# Reading an Antibody Interface on the PP2A Regulatory B Subunit

The target is a protein phosphatase 2A regulatory B subunit from jawed vertebrates, possibly only one domain of it. Subunits of this kind help steer the phosphatase toward its substrates.

Target: LPLCPYSPPHPTQVMFLGEMEEILDVIEPSQFVKIQEPLFKQVARCVSSPHFQVAERALYFWNNEYILSLIEDNCHTVLPAVFGTLYQVSKEHWNQTIVSLIYNVLKTFMEMNGKLFDELTASYKLEKQQEQQKAQERQELWQGLEELRLRRLQGTQGAKEAPLQRLTPQVATSGGQS

The binder is an antibody Fv, a heavy-chain and a light-chain variable domain, written here with the prefixes H: and L:. Residues without a prefix belong to the target. Numbering simply runs along each chain as shown.

Starting design: VH: QVQLQESGPGLVKPSETLSLTCTVSGGSISNRYYRWGWIRQPPGKGLEWIGSIDAEGFTLYNPSLKSRVTISVDTSKNQFSLKMNSMTAADTAVYYCARQGHVDGGGGGYTVDHPFAYWGQGTLVTVSS VL: QSALTQPPSVSGAPGQRVAISCTGSSAINLSYVDVHWYQQLPRTAPKLLIYGDDERPSGVPDRFSGSQSGTSASLVITGLQPEDEADYFCQSFDFYQESIVFGTGTKVTVL

Folding the sequences together gives this model.
């Protein structure tokens, strides 16, 4: 997945996020409304960064009192823009500091609008479940095709091969397989 | 196959400190995707999580016990430890160590919501004069 | 502190279906966090039975299944067998307290 739409070295990405916060500190609310959705989709990409310093910096936006007030006034646009990423990273990230920072953001979302939080959670879980089902169906199809290919080859090689793997990584919140 | 074994005294006097060690074999405590937990169970009662630690030393503790619990890790010995101060009769329980995180070595790299797939056999700690 | 409430006991005849509920207090958002289930046979350590709401570890029979809806989760045992007589615990995570929480436990009796 893309982590930021431009992939500069991570110290540059951290500086960019700092500059964005400086701009937001003085932004008029009416101007914030114009940019909020692409802005927070970009912030979400930074939270997904493989470089934990970038993710950490993106999450610190939520510590800024003014930015938080802008988010609260616009939660029906901002929260949907970031929620899926925050959910996924909270379930998958190796760095416990990042996970704890996300928990603090999620607590804030629940305090802002608990109903919206629950709706987004339900919607995201349904979407993930459907993606997992479709990925399983694709895997079964490829496995069947590989079995057919192996049967056509049995007279020349006489070997069984392992089942086909899924073609794409599954976006799942469950942390592992048994 | 990873295995966990608790060790320490079975009897502790009131007001004294419990010290338990969990030795991990068949796997490395240094894996960043696992955490290592202590859970206790008073006789005839339910399970109570005490706390957990990762290889970097990051700890989480049960808020009701946090003031008297310290968990530590020694990666060179492949061990992690529990110290619990000011023991009382209410602390009499079977103490388990367990590995949190990924189940059965499958993919995904998740530490999501901290399942405990591998447990030690447990050690009874009795608090009595 | 958050709690996960389970019925103290359930029972069923061999072959029947039993279900165990696990209900979070308002402080635990079970729709966000995953729920795990453990089986504990007498005088043994708990054994992970279901994780991630509905996944079975290797070696757990498919007659055990889990589900989650809203503030409640459920463990279902179909085809109940005598060896299923045990204590069952749910477990989840209180992300406000960053604390692992076990359910109150359910004794399953096979009649």
């Amino acid at each position: 997945l893309p982590l930021c739409p431009y992939s500069p070295p991570h110290p540059t990405q951290v500086m960019f996020l700092g500059e964005m916060e400086e701009i937001l500190d003085v932004i008029e609310p009416s101007q914030f409304v114009k940019i909020q959705e692409p802005l927070f989709k970009q912030v979400a990409r930074c939270v997904s960064s493989p470089h934990f310093q970038v993710a950490e910096r993106a999450l610190y936006f939520w510590n800024n009192e003014y930015i938080l007030s802008l988010i609260e006034d616009n939660c029906h646009t901002v929260l949907p823009a970031v929620f899926g990423t925050l959910y996924q990273v909270s379930k998958e990230h190796w760095n416990q500091t990042i996970v704890s920072l996300i928990y603090n953001v999620l607590k804030t979302f629940m305090e802002m609008n608990g109903k919206l939080f629950d709706e987004l959670t339900a919607s995201y879980k349904l979407e993930k479940q459907q993606e997992q089902q479709k990925a399983q169906e694709r895997q079964e199809l490829w496995q069947g095709l590989e079995e057919l290919r192996l049967r056509r080859l049995q007279g020349t090689q006489g070997a069984k091969e392992a089942p086909l793997q899924r073609l794409t990584p599954q976006v799942a919140t469950s942390g592992g397989q048994s | 196959q990873v295995q966990l074994q608790e060790s320490g005294p079975g009897l502790v006097k009131p007001s004294e400190t419990l010290s338990l060690t969990c030795t991990v074999s068949g796997g490395s405590i240094s894996n960043r995707y696992y955490r290592w937990g202590w859970i206790r169970q008073p006789p005839g009662k339910g399970l109570e999580w005490i706390g957990s630690i990762d290889a970097e030393g990051f700890t989480l503790y049960n808020p009701s016990l946090k003031s008297r619990v310290t968990i530590s890790v020694d990666t060179s010995k492949n061990q992690f430890s529990l110290k619990m101060n000011s023991m009382t009769a209410a602390d009499t329980a079977v103490y388990y160590c367990a590995r949190q995180g990924h189940v059965d070595g499958g993919g995904g790299g998740y530490t999501v919501d901290h399942p405990f797939a591998y447990w030690g056999q447990g050690t009874l700690v009795t608090v009595s004069s | 502190q958050s709690a996960l409430t389970q019925p103290p006991s359930v029972s069923g005849a061999p072959g029947q279906r039993v279900a165990i509920s696990c209900t979070g207090s308002s402080a635990i958002n079970l729709s966000y966090v995953d729920v795990h289930w453990y089986q504990q046979l007498p005088r043994t350590a708990p054994k992970l039975l279901i994780y991630g709401d509905d996944e079975r570890p290797s070696g757990v029979p498919d007659r055990f299944s889990g589900s989650q809806s809203g503030t409640s989760a459920s463990l279902v045992i179909t085809g109940l067998q005598p060896e299923d007589e045990a204590d069952y615990f749910c477990q989840s995570f209180d992300f406000y307290q960053e604390s692992i929480v076990f359910g109150t436990g359910t004794k399953v009796t096979v009649l």

The structures and the effects on binding described here are all computed, the effects resting on how well a structure prediction model rates each interface; nothing has been measured.

In its modelled pose, the starting design lies across a helical surface of the target. On the heavy chain, H:R32 and H:Y33 rest against W94, H:F58 against Q96 and H:Y110 against E92, while H:D113 forms a salt bridge with K91. On the light chain, L:Y32 reaches Y87, K91, L106, F117 and T121. L:F93, L:F95 and L:E98 gather around Y103, and L:Y96 lies along K107 and M110. Each variant below is compared with the working design, the best one so far.

## The heavy chain beside E92 and W94

Does Y to Q at position H:110 render the binder less effective at binding the target?

No; the prediction is about equal, so the working design stays as it is. H:Y110, in the third heavy-chain loop, lies against E92. Glutamine gives up that contact, and its side chain hydrogen-bonds to the backbone of W94 instead. One modest contact seems to replace another, and a neutral polar group is plausible beside an acidic residue.

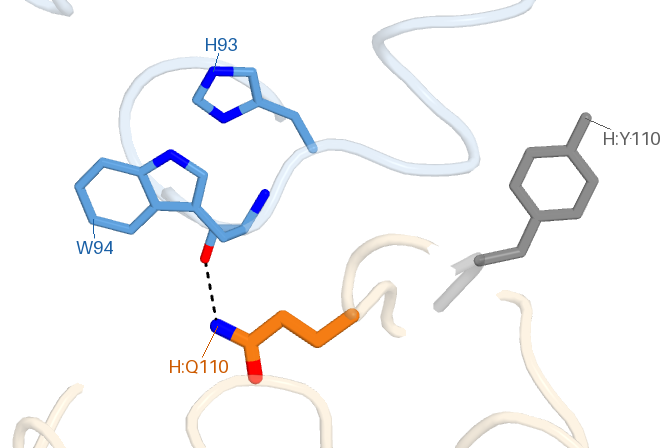
Close-up of Y to Q at H:110, with the old side chain in gray, the new one in orange and target residues H93 and W94 in blue; the old binder is laid onto the new pose. These views use one predicted model apiece and draw its polar contacts as dashes; some don't hold up in repeat predictions, and the text doesn't count them.

What is the net effect on binding when the working design is altered to give the variant with R to L at position H:32?

A large net loss in predicted binding, so the arginine stays. H:R32 sits in the first heavy-chain loop and rests against W94. With leucine there, the placement is too uncertain to read any contact from. The mutation removes a positive charge and shortens the side chain, which may matter, but contact with a single tryptophan doesn't fully explain so large a drop.

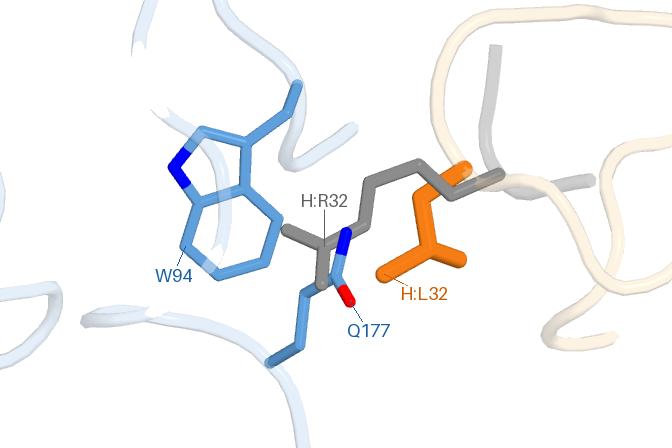
Close-up of R to L at H:32, with target residues W94 and Q177.

Explain whether the variant with Y to D at position H:110 and Y to L at position L:51 gains or loses affinity for the target compared with the working design.

It is predicted to lose a great deal of affinity, and neither mutation is kept. H:Y110 starts out against E92, while L:Y51, a framework residue, has no steady contact with the target. In the variant, neither new side chain has a reliable placement. A negative charge near E92 should be unfavorable, which may be why aspartate fares worse here than neutral glutamine. Because L:51 changes too, the loss can't be assigned to H:110 alone.

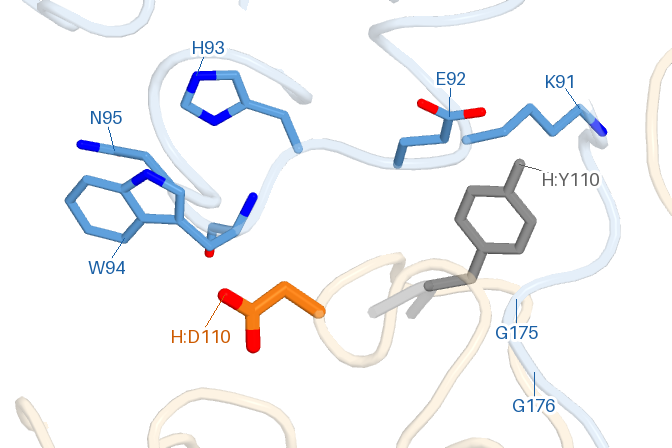
Close-up of Y to D at H:110, with target residues K91, E92, H93, W94, N95, G175 and G176; the variant is laid onto the earlier design's pose.

## The light chain around Y103

Is F to L at position L:95 likely to make the binder stickier toward the target?

Yes, it is likely stickier by prediction, and leucine joins the working design. L:F95, in the third light-chain loop, lies against Y103 and M110. Leucine keeps both contacts and adds K107, while nearby L:E98 gains a salt bridge with K107. A smaller greasy side chain appears to suit this mostly nonpolar patch at least as well as a phenyl ring.

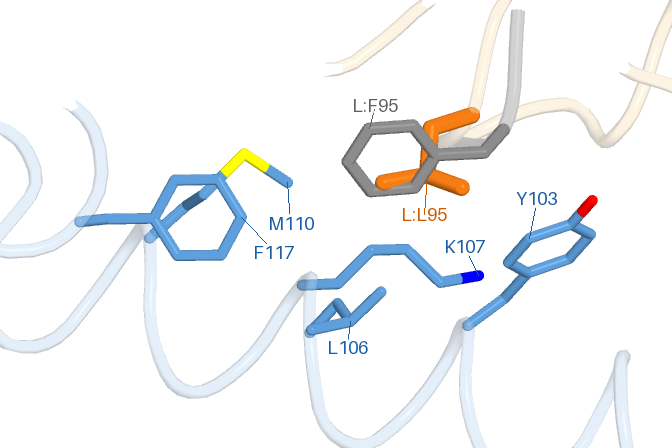
Close-up of F to L at L:95, with target residues Y103, L106, K107, M110 and F117.

True or false: with V to W at position L:33, the binder no longer binds the target as well as the working design.

False; it is predicted to bind far better, and tryptophan is carried forward. L:V33, in the first light-chain loop, has only slight contact with K91 and K125. Tryptophan lies against K91, Y103 and L106. Its neighbors gain as well: L:Y32 now reaches F83, and L:L95 reaches L106. The heavy chain pays a price, since H:R32 and H:Y33 leave W94 and H:V112 leaves Y103. The likely reason for the gain is the large aromatic surface that tryptophan buries where valine offered little.

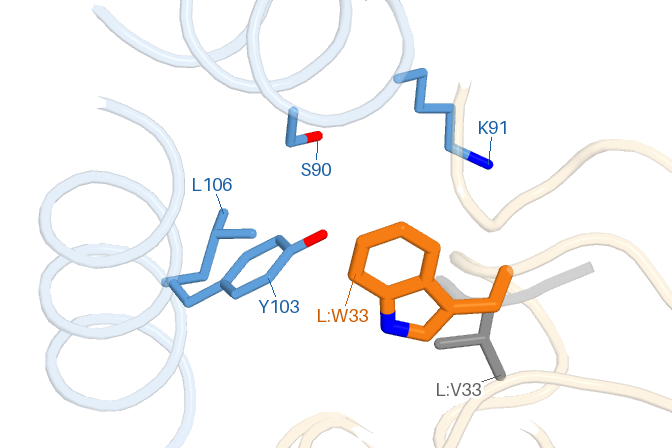
Close-up of V to W at L:33, with target residues S90, K91, Y103 and L106.

## Both chains, from Q96 to D118

Might the variant with F to L at position H:58 and E to D at position L:98 be expected to bind the target more poorly?

Yes, much poorer binding is expected, and the working design is unchanged. At H:58, in the second heavy-chain loop, leucine still rests against Q96, as phenylalanine does. At L:98 the change is greater: glutamate lies against Y103 and forms a salt bridge with K107, whereas aspartate keeps only a slight contact with Y103. Aspartate carries the same charge on a shorter side chain, so lost reach is a reasonable suspect, though the two mutations are not separated here.

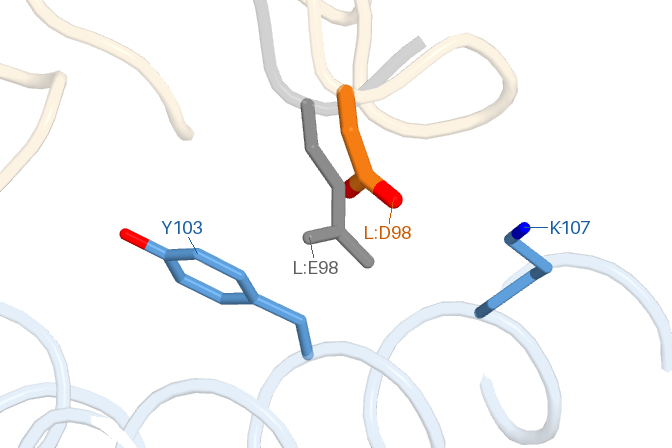
Close-up of E to D at L:98, with target residues Y103 and K107.

Does N to R at position L:29 render the binder less effective at binding the target?

No; it is predicted to be about equally effective, and asparagine stays. L:N29 touches M110 and hydrogen-bonds to D118. Arginine turns that hydrogen bond into a salt bridge and adds contact with F117. H:V112 also gains a backbone-to-backbone hydrogen bond with K91, but L:W33 loses its contact with Y103. Opposite charges make arginine a sensible partner for D118, yet the gains may simply be offset by what L:W33 gives up.

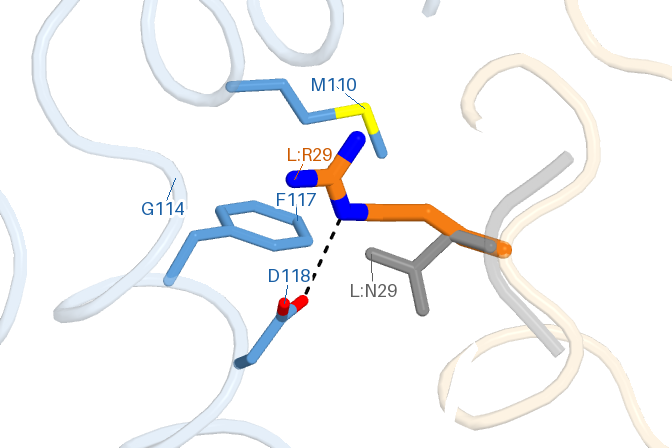
Close-up of N to R at L:29, with target residues M110, G114, F117 and D118.

What is the net effect on binding when the working design is altered to give the variant with T to S at position H:111 and N to V at position L:29?

No clear net effect is predicted, and neither mutation is adopted. At H:111, serine repeats what threonine does: its side chain hydrogen-bonds to the backbone of K91 and it rests against that residue. At L:29, valine keeps contact with M110 but loses the hydrogen bond to D118. Serine retains the hydroxyl, which fits its similar contacts. The hydrogen bond at L:29 may count for little, unless the two mutations offset each other.

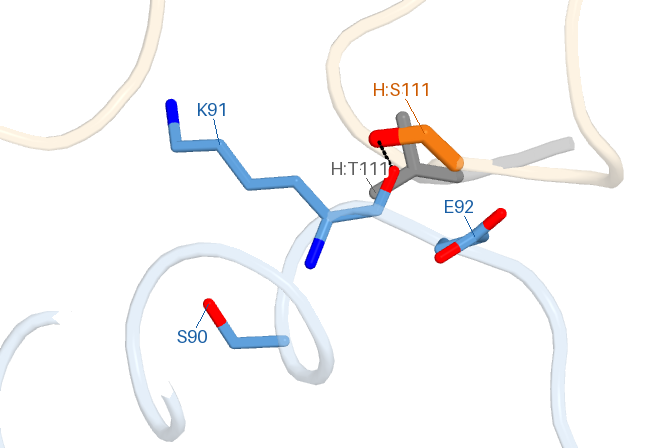
Close-up of T to S at H:111, with target residues S90, K91 and E92.

Explain whether the variant with Y to E at position H:110 and T to V at position H:111 gains or loses affinity for the target compared with the working design.

It is predicted to lose much of its affinity, so both original residues remain. H:Y110 now has only slight contacts, with K91, E92, H93 and Q96, and glutamate keeps most of them. At H:111, valine still lies against K91 but can't make threonine's side-chain hydrogen bond to the K91 backbone. L:N29 also loses contact with M110. An added acid near E92 and a missing hydroxyl are both plausible causes, and this variant can't tell them apart.

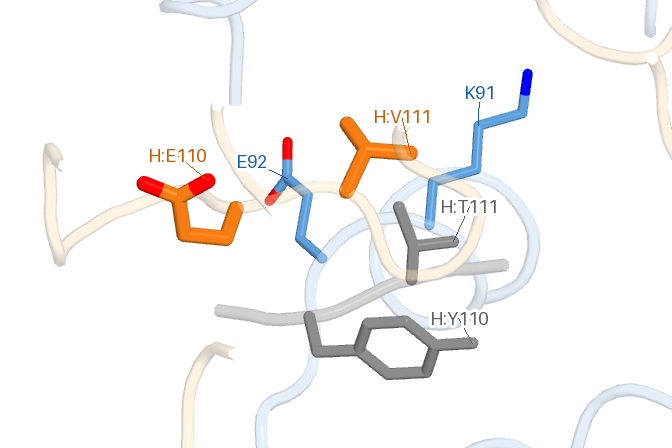
Close-up of Y to E at H:110 and T to V at H:111, with target residues K91 and E92; the old binder is laid onto the new pose.

## The light-chain loops, with a return to H:58

Is the pair L to F at position L:30 and Y to F at position L:96 likely to make the binder stickier toward the target?

No, stickiness is likely about unchanged, and the working design stands. Position L:30 has no steady contact with the target before or after. At L:96, tyrosine lies against K107; phenylalanine does the same and also reaches E111, while L:N29 loses M110. The ring is kept and only a hydroxyl goes, which fits the small predicted effect.

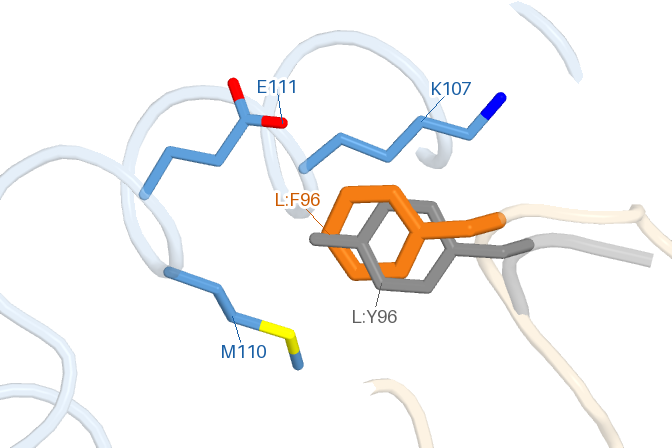
Close-up of Y to F at L:96, with target residues K107, M110 and E111.

True or false: with Y to N at position L:32, the binder no longer binds the target as well as the working design.

True; it is predicted to bind far less well, and tyrosine stays. L:Y32 is a hub, lying against F83, Y87, K91, L106, F117 and T121, with a hydrogen bond to S90 and another from its backbone to K91. Asparagine keeps only F117 and T121 from that packing. It does form new hydrogen bonds, to D118 and T121 and from its backbone to Y87, but they don't make up the difference. A small polar side chain probably can't replace a broad aromatic ring in a largely nonpolar pocket.

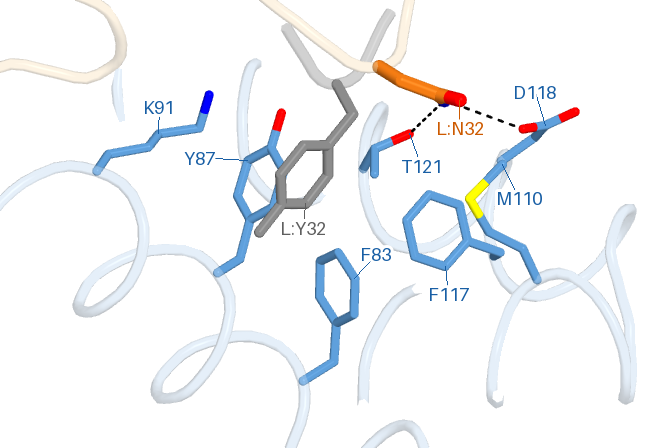
Close-up of Y to N at L:32, with target residues F83, Y87, K91, M110, F117, D118 and T121.

Might the variant with F to I at position H:58 be expected to bind the target more poorly?

No; predicted binding is about the same, and phenylalanine stays. H:F58 rests against Q96, while isoleucine has only slight contact with W94 and Q96. This position seems to contribute little. That shifts suspicion for the earlier paired loss toward L:98, although isoleucine is not leucine.

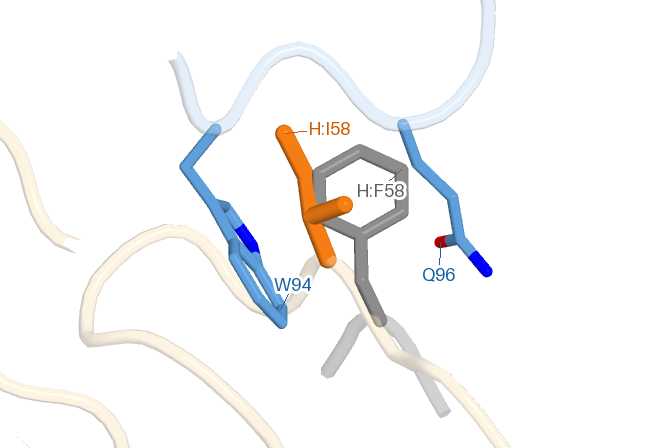
Close-up of F to I at H:58, with target residues W94 and Q96.

Does the pair L to V at position L:30 and L to R at position L:95 render the binder less effective at binding the target?

Yes, far less effective by prediction, and neither mutation is kept. L:L30 has no steady contact to lose, but L:L95 lies against Y103, L106 and K107. Neither replacement has a dependable placement. Putting a positive charge among nonpolar residues and next to K107 is a likely problem, though L:30 changes at the same time.

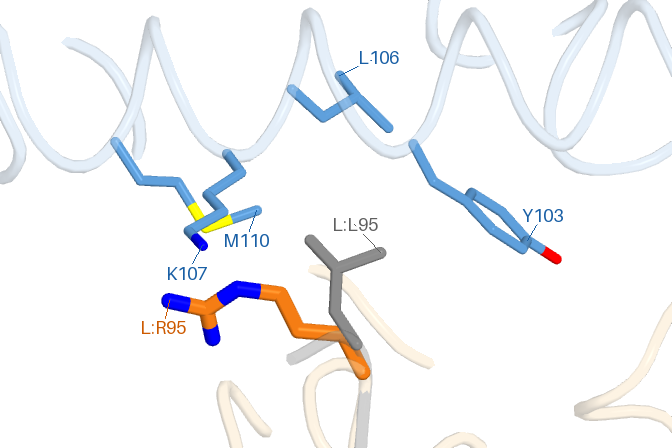
Close-up of L to R at L:95, with target residues Y103, L106, K107 and M110.

What is the net effect on binding when the working design is altered to give the variant with S to L at position L:31 and Y to F at position L:32?

A net gain in predicted binding, and both mutations are carried forward. At L:31, serine offers only a backbone hydrogen bond to K125; leucine keeps it and adds contact with D118 and T121. At L:32, phenylalanine retains every packing contact of tyrosine and the backbone hydrogen bond to K91, losing only the hydrogen bond to S90. The added nonpolar contact from L:L31 may drive the gain, but the pair is never split.

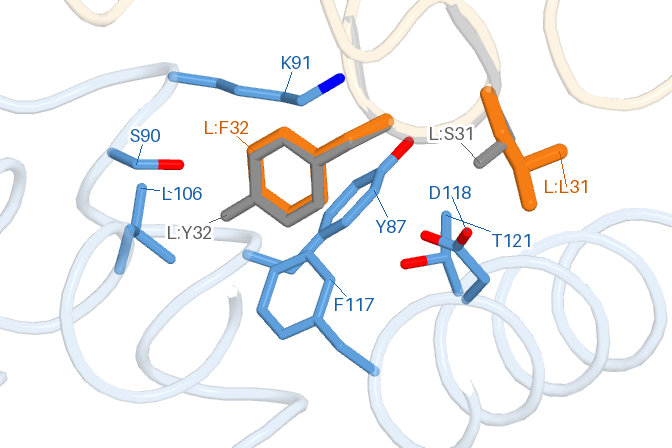
Close-up of S to L at L:31 and Y to F at L:32, with target residues Y87, S90, K91, L106, F117, D118 and T121.

## The finished interface

The last variant is the overall best. It differs from the start by four light-chain mutations: S to L at L:31, Y to F at L:32, V to W at L:33 and F to L at L:95. It is predicted to bind far better than the starting design, and its modelled interface is a confident one.

Final design: VH: QVQLQESGPGLVKPSETLSLTCTVSGGSISNRYYRWGWIRQPPGKGLEWIGSIDAEGFTLYNPSLKSRVTISVDTSKNQFSLKMNSMTAADTAVYYCARQGHVDGGGGGYTVDHPFAYWGQGTLVTVSS VL: QSALTQPPSVSGAPGQRVAISCTGSSAINLLFWDVHWYQQLPRTAPKLLIYGDDERPSGVPDRFSGSQSGTSASLVITGLQPEDEADYFCQSFDLYQESIVFGTGTKVTVL

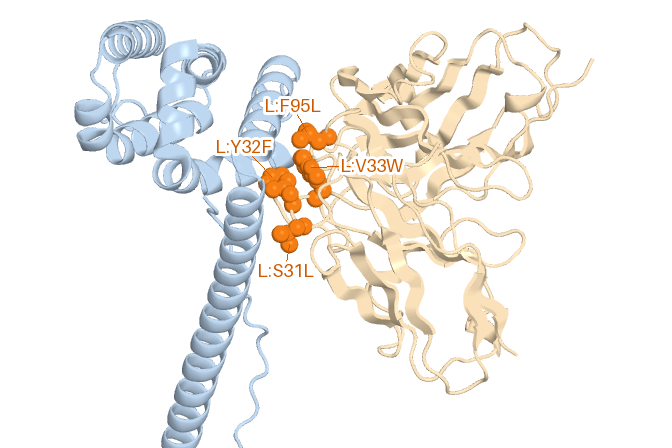
The whole final complex, with the target in pale blue, the binder in pale orange and the side chains that differ from the start as orange spheres.

## What this target wants from a binder

The predictions favor a light chain that covers the helical surface from F83 to T121 with nonpolar and aromatic side chains. L:32 needs an aromatic ring; its hydroxyl looks dispensable, and asparagine is a poor substitute. L:33 favors tryptophan over valine. L:95 favors leucine over phenylalanine, and arginine is best avoided there, with some doubt because it was tried only alongside another mutation. Leucine at L:31 is promising but unproven on its own. At L:98, keeping glutamate is the cautious choice.

On the heavy chain, H:32 favors arginine over leucine, for reasons the contacts only partly show. H:110 accepts tyrosine or glutamine, while both variants with an acid there, near E92, fare badly in company with other mutations. H:111 is best kept as a residue with a hydroxyl, threonine or serine, that can bond to the K91 backbone. H:D113 keeps its salt bridge with K91 in the final design, but its importance is untested.

Other positions look forgiving. L:29 tolerates arginine, and valine in a paired variant; H:58 tolerates isoleucine; L:96 appears to need its ring more than its hydroxyl. A new contact at such places, even a salt bridge, need not improve predicted binding.